User: The target is a cAMP phosphodiesterase from Synechococcales.

Target sequence: MRPLLVASLLLSPLALPGRAEAAPATREDMTLYTRIAAINVCISRAAKVDFDTAVSIAGETIAQVLKGQHQGQIAQVGTQELSIDELRKGSINSAVIGAVDICPDEVPAEVKTKVQEAIQNNGGG

Starting nanobody, numbered sequentially like the target: QVQLVESGGGLVQVGGSLRLSCVVSGSISSAYILGWYRQAPGKRREMVADISSYGSTDYAGSVKGRFTISRDNAKKTSYLQMNNVKPEDTGVYYCRLFSYGDYWGQGTQVTVSS

In silico complex, binder last:
């Protein structure tokens, strides 16, 4: 008697590619989204887009991904749905921080100074 | 291991002033948004004010012009200056840290007496 258990496992229907799972954004997702937003700010600034516009566009893009793909949920935050305003504020803040790291000369000096001060004081507790 | 500790709550007369403080302790790897939220009994927690890592502020319409949020990055402290308080300002005030993780303080009670 030869049970074909392996065939049952291998022939289980695989989820079709692209089927959305309504799961909170993982740490890996947020790392990627934040990096994309920061790079987008830097590219926009090199193309002479004013800073406030550049960060608003980059931040809105990530906020809409979080709303659309993750129902406004971020795993590090918990399972409650964040409002679109919370998503925008967090995404803009993260994009600004990333832009200071990637393209500091494209960030207004006052903004850069405040971000650098905040980062220096966070690291030691 | 990030902790938020609120202080400065208490009883305040209508039209009076009160200053809340929130001290952040522990290690965190990025700059963050600091916020103040409040919750009256039987109501949802609502945003009062927040301030980005680079100093951009936002306020709920009900407190705009009366409350001021600020931060001192060297002390890792957020302040909420509450002026001209009204009975509807009564509630538990929570400090929030958002950006890398989402952390809440335990809350501090503010009671506005007539």
């Amino acid at each position: 008697m030869r049970p074909l258990l392996v065939a049952s496992l291998l022939l289980s229907p695989l989820a079709l590619p692209g089927r959305a799972e309504a799961a909170p954004a993982t740490r890996e997702d947020m790392t990627l989204y934040t990096r994309i937003a920061a790079i987008n700010v830097c590219i926009s600034r090199a193309a002479k887009v004013d800073f406030d516009t550049a960060v608003s566009i980059a931040g809105e893009t990530i906020a809409q991904v979080l709303k659309g793909q993750h129902q406004g949920q971020i795993a590090q935050v918990g399972t409650q749905e964040l409002s679109i305003d919370e998503l925008r504020k967090g995404s803009i803040n993260s994009a600004v921080i990333g832009a200071v790291d990637i393209c500091p000369d494209e960030v207004p000096a006052e903004v850069k100074t405040k971000v650098q001060e905040a980062i220096q004081n966070n690291g030691g507790g | 291991q990030v902790q938020l500790v609120e202080s400065g709550g208490g009883l305040v007369q209508v039209g009076g002033s009160l200053r809340l403080s929130c001290v952040v302790s522990g290690s965190i790897s990025s700059a963050y948004i600091l916020g103040w939220y409040r919750q009256a009994p039987g109501k949802r927690r609502e945003m009062v004010a927040d301030i980005s890592s680079y100093g951009s502020t936002d306020y709920a319409g009900s407190v705009k012009g009366r409350f001021t949020i600020s931060r001192d990055n060297a002390k890792k402290t957020s302040y909420l200056q509450m002026n001209n308080v009204k009975p509807e300002d009564t509630g538990v005030y929570y400090c929030r840290l958002f950006s890398y993780g989402d952390y809440w303080g335990q809350g501090t009670q503010v009671t506005v007496s007539s």

Model: Every structure and binding effect described here is computed, not measured.

User: Can I make the binder replacement Asp50Glu without losing binding?

Model: No, predicted binding drops sharply. Asp50 in CDR2 forms a salt bridge with target Lys89, whereas this candidate has no reliable pose. Glutamate keeps the charge, so its extra length is probably the problem.

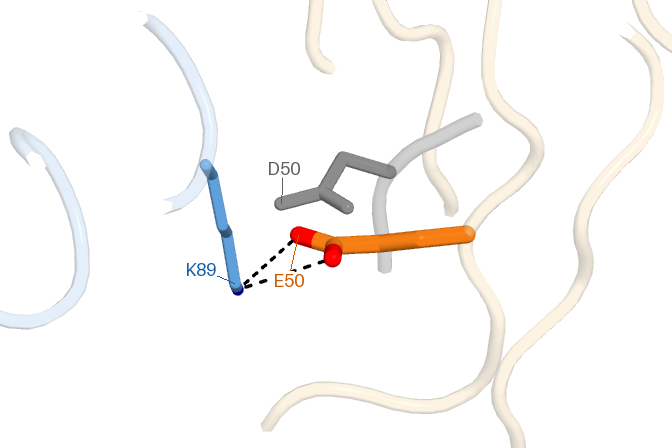
Asp50Glu beside target Lys89, with the old side chain gray, the new one orange and target residues blue. Here and below, any dashes link polar atoms that lie close in one sampled model; the description keeps to bonds found in a majority of the models.

User: Do Ile33Phe, Tyr100Phe and Gly101Ala together compromise recognition?

Model: Yes, predicted recognition suffers badly, with no convincing placement. Ile33 in CDR1 rests against target Lys89 and Asn93, while the two CDR3 residues only graze the target around Gln76. Crowding at position 33 is plausible, but this candidate cannot separate the replacements.

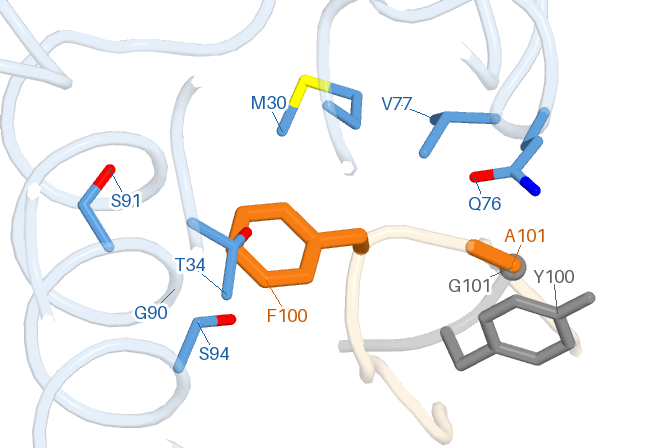
Tyr100Phe and Gly101Ala laid onto the parent's pose, near target Met30, Gln76 and Val77.

User: Will Ile33Trp alone let the binder engage more strongly?

Model: No, it is expected to engage far less strongly. No dependable pose emerges, suggesting that the space isoleucine fills beside target Lys89 and Asn93 poorly accommodates a bulky ring.

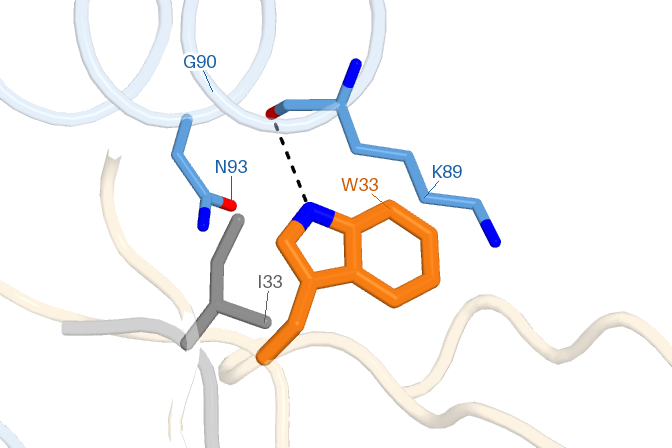
Ile33Trp with target Lys89, Gly90 and Asn93.

User: Would Tyr100Glu bind weaker than the parent, or stronger?

Model: Stronger, by prediction, and it becomes the parent. Both side chains merely brush target Gln76, although binder Asp102 gains a hydrogen bond to target Gln80. The contacts at position 100 itself do not explain the gain.

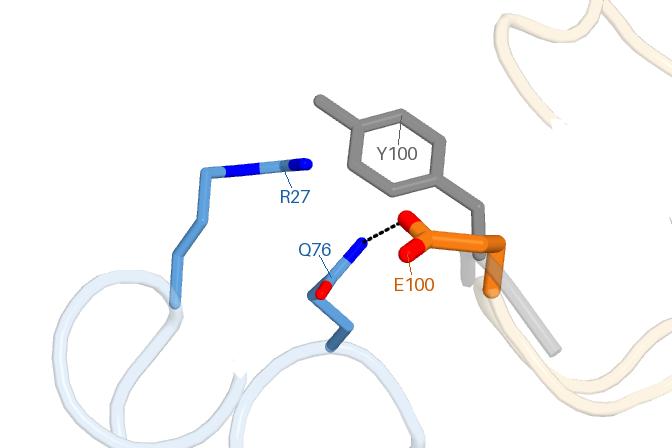
Tyr100Glu with target Arg27 and Gln76.

User: Explain briefly how Ser99Tyr changes binding.

Model: It boosts predicted binding and is carried forward. This CDR3 serine hardly reaches the target. Tyrosine nestles against target Met30, Leu66, Ile74, Leu87, Gly90 and Ser91, and hydrogen-bonds to that serine. The ring probably fills a vacant, largely hydrophobic pocket. CDR1 contacts also shift, with the backbones of binder Ser29 and Tyr32 now bonding to target Asn122 and Asn93, respectively.

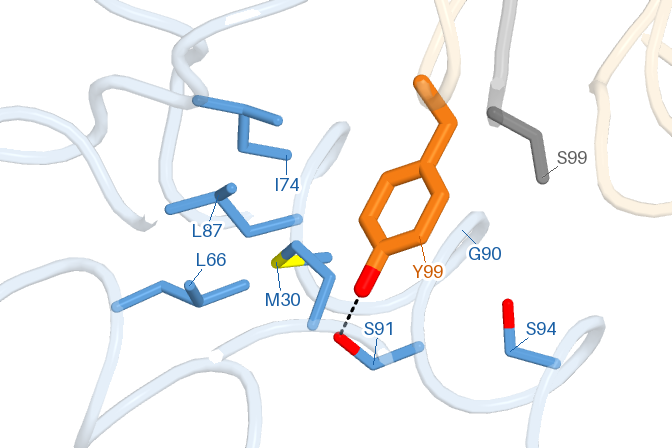
Ser99Tyr among target Met30, Leu66, Ile74, Leu87 and Ser91.

User: Is Asp58Val predicted to improve on the parent?

Model: No, it is a large step backward. Asp58 in CDR2 makes a salt bridge to target Lys89. Valine holds no lasting contact and the binder sits differently, so that charge pair seems to help anchor it.

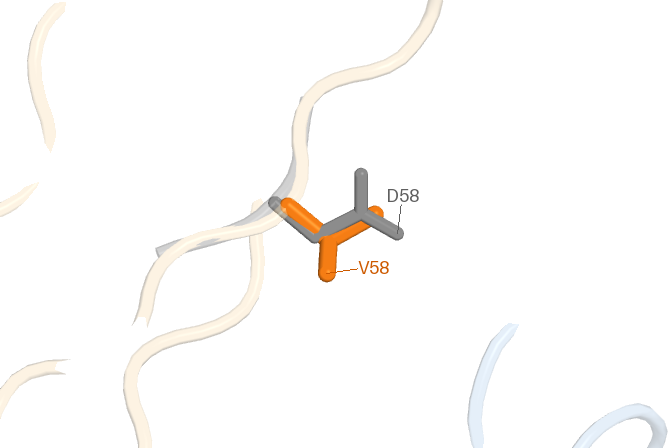
Asp58Val, with the parent laid onto the new pose and no target residue close enough to draw.

User: Can I introduce Ser29Asp without losing binding?

Model: Yes, predicted binding holds steady, and the parent stays. This CDR1 position trades its backbone hydrogen bond to target Asn122 for a salt bridge with target Arg27, while binder Ser30 leaves target Ile119. The changes may cancel out.

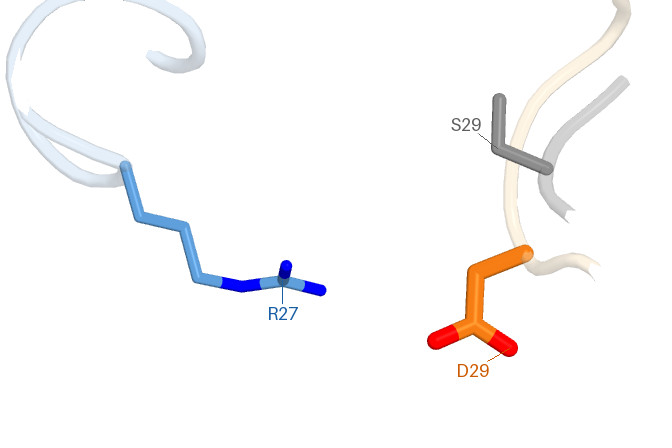
Ser29Asp with target Arg27.

User: Does Ser53Glu compromise recognition?

Model: No, modelled recognition is about the same, so the parent is unchanged. In CDR2, glutamate keeps serine's hydrogen bonds to target Asn93, adds one to Asn122 and lies against Ile97 and Ala118. Binder Ser29 and Ser30 lose contacts, perhaps offsetting this.

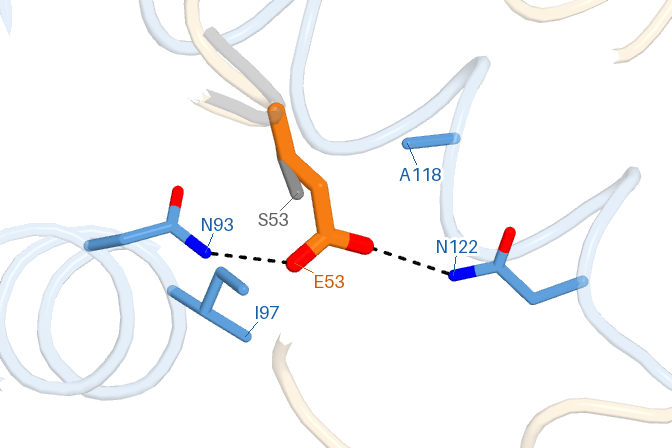
Ser53Glu with target Asn93, Ile97, Ala118 and Asn122.

User: Will Ser30Met, Ile33Trp and Phe98Tyr make the binder engage more strongly?

Model: No, far less strongly in the prediction. Binder residue 30 moves from target Ile119 and Asn122 to Ala118, and residue 98 stays against target Glu86. Tryptophan bonds to the backbone of target Lys89 but loses Gly90, and binder Tyr32 loses its bond to target Asn93. Ile33Trp is the main suspect, given its earlier result alone.

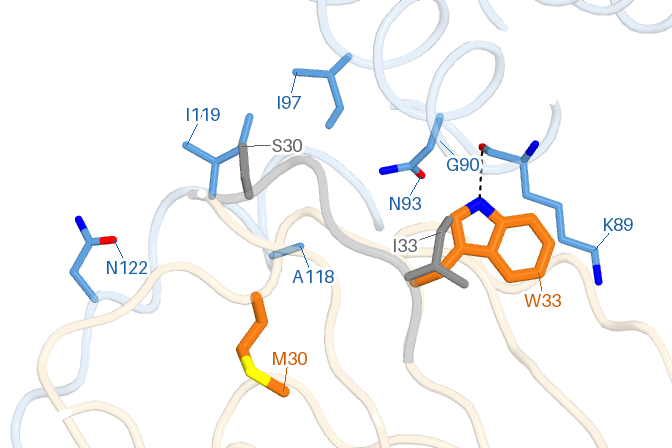
Ile33Trp and Ser30Met with target Lys89, Asn93, Ala118 and Asn122.

User: Would a candidate with Tyr99Phe, Gly101Ala and Asp102Tyr bind weaker or stronger?

Model: Weaker is the prediction. Phe99 keeps the pocket contacts but lacks the hydroxyl that bonds to target Ser91. Ala101 makes no stable contact, while Tyr102 retains target Val77 and bonds to Gln80. CDR1 loses contacts too, so the missing hydroxyl is only one possible cause.

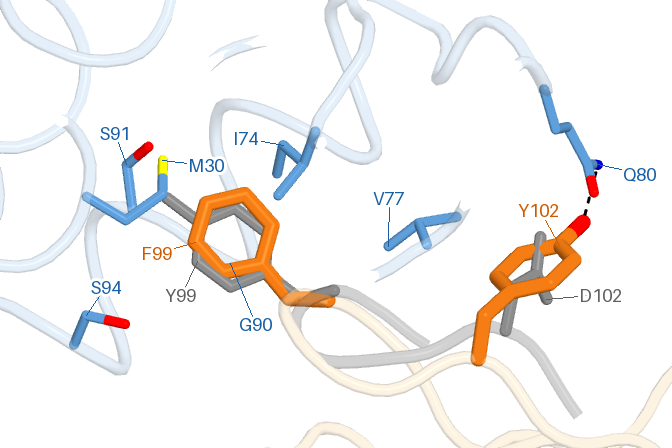
Tyr99Phe and Asp102Tyr with target Met30, Val77, Gln80 and Ser91.

User: How does Ser53Tyr change binding?

Model: It erodes predicted binding severely. Tyrosine reaches target Ile97, Ala118 and Asn122, much as glutamate does, but drops the side-chain hydrogen bond to target Asn93 that serine and glutamate share. That loss, along with lost contacts at binder Ser29, Ser30 and Tyr32, may outweigh the added packing.

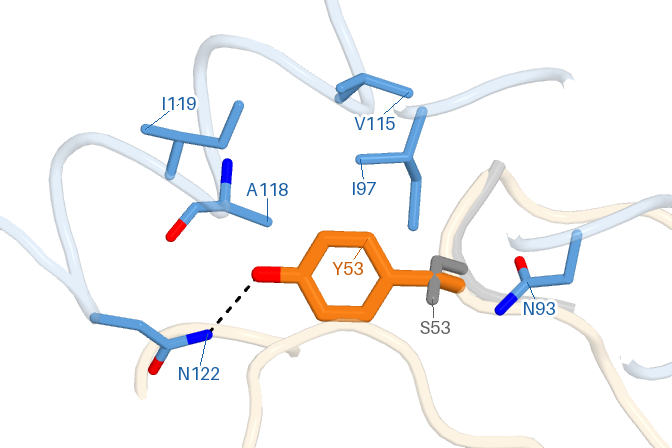
Ser53Tyr with target Asn93, Ile97, Ala118 and Asn122.

User: Is Gly101Pro a predicted improvement?

Model: No, a step backward. Glycine skims target Val77 and Gln76, whereas proline has no consistent partner. Binder Phe98 and Tyr99 gain contacts, but Tyr32, Ile33 and Ser52 lose some. Proline's rigidity may alter how the loops settle.

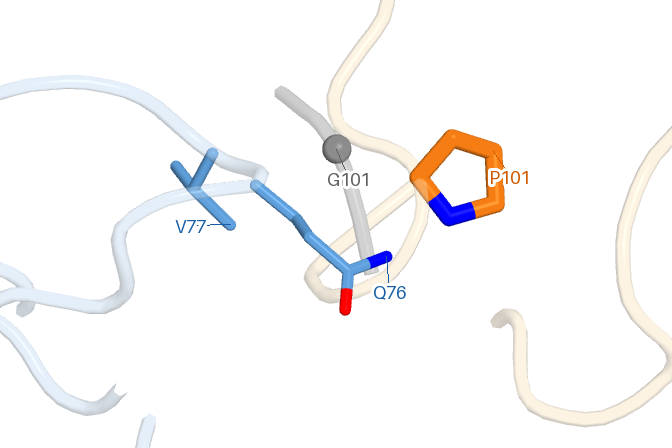
Gly101Pro with target Gln76 and Val77.

User: Can I use Asp102Gly without worrying about binding?

Model: No, binding is expected to fall steeply. Aspartate leans on target Val77, which glycine scarcely reaches. Binder Tyr37 gains a hydrogen bond to target Glu86, but binder Ser29, Tyr32 and Asn73 lose hydrogen bonds. Removing the side chain may loosen CDR3 and shift the interface.

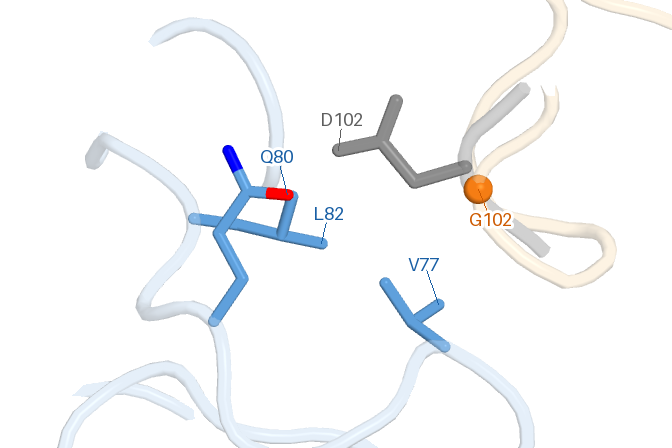
Asp102Gly with target Val77, Gln80 and Leu82.

User: Does combining Ser29Asp, Ser53Glu and Gly101Ala compromise recognition?

Model: No, predicted recognition improves, and this becomes the parent. Glu53 again keeps target Asn93 and adds Ile97, Ala118 and Asn122. Asp29 has no persistent contact, but neighbouring Ile28 takes over backbone bonding to target Asn122. Ala101 just grazes target Val77. Neither acidic replacement helps alone and Gly101Ala is never isolated, so none can take sole credit.

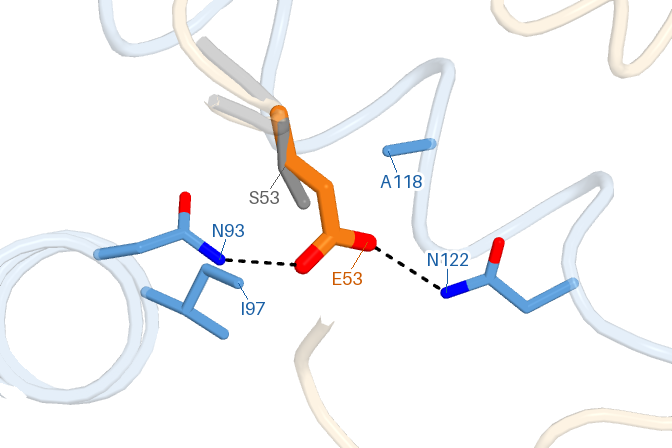
Ser53Glu with target Asn93, Ile97, Ala118 and Asn122.

User: Will Gly55Thr let the binder engage more strongly?

Model: No, about as strongly by prediction, so it is not kept. In CDR2, threonine rests on target Lys114, which glycine only brushes. Binder Asn73, Lys76 and Asp102 each lose an interaction, possibly balancing that gain.

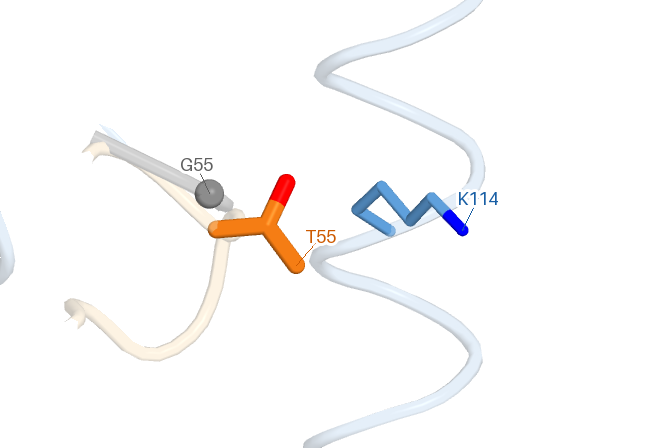
Gly55Thr with target Lys114.

User: Would Tyr54Gly with Asp58Ala and Phe98Tyr bind weaker or stronger?

Model: Much weaker, the prediction suggests, with no trustworthy pose. The candidate removes both Tyr54's ring, which covers target Ile92, Asn93, Val96 and Val111, and Asp58's charge beside target Lys89. It also adds a hydroxyl to the ring facing target Glu86. The two removals are plausible causes, but their shares are unknown.

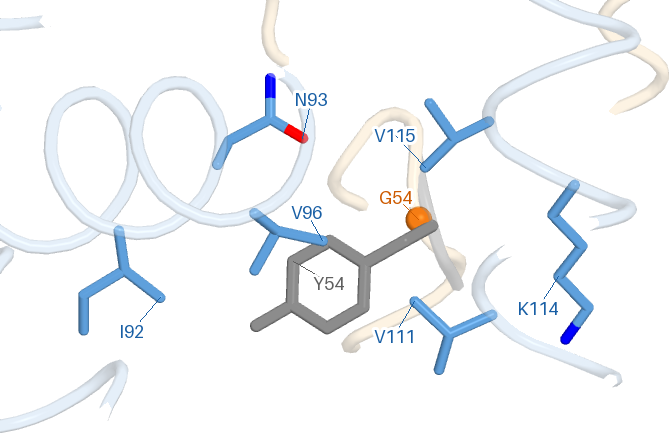
Tyr54Gly laid onto the parent's pose, near target Ile92, Asn93, Val96 and Val111.

User: Which design comes out best?

Model: The one carrying Ser29Asp, Ser53Glu, Ser99Tyr, Tyr100Glu and Gly101Ala. It is predicted to be far better than the starting nanobody, with a confidently modelled interface.

Its sequence: QVQLVESGGGLVQVGGSLRLSCVVSGSIDSAYILGWYRQAPGKRREMVADISEYGSTDYAGSVKGRFTISRDNAKKTSYLQMNNVKPEDTGVYYCRLFYEADYWGQGTQVTVSS

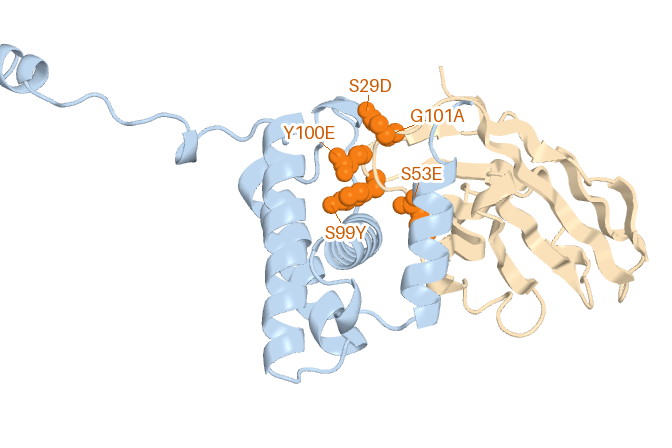
The whole final complex, target pale blue and binder pale orange, with side chains that differ from the start as orange spheres.

User: What does this target want from a binder?

Model: The predictions favor tyrosine at binder position 99, filling the hydrophobic pocket around target Leu66, Ile74 and Leu87 while bonding to Ser91. They favor aspartates at binder positions 50 and 58 facing target Lys89, with a moderately sized aliphatic residue, Ile33, alongside.

Binder position 53 appears to suit a polar side chain that bonds to target Asn93, and glutamate is preferred over tyrosine at binder position 100. The best design also retains Tyr54 against target Val96 and Val111, Arg96 paired with target Glu86, and Asp102 against target Val77.

The predictions argue against aromatics at binder positions 33 and 53, a longer acid at 50, loss of charge at 58, proline at 101 and glycine at 102. They favor judging the whole interface, since a new contact in one loop often comes with losses in another.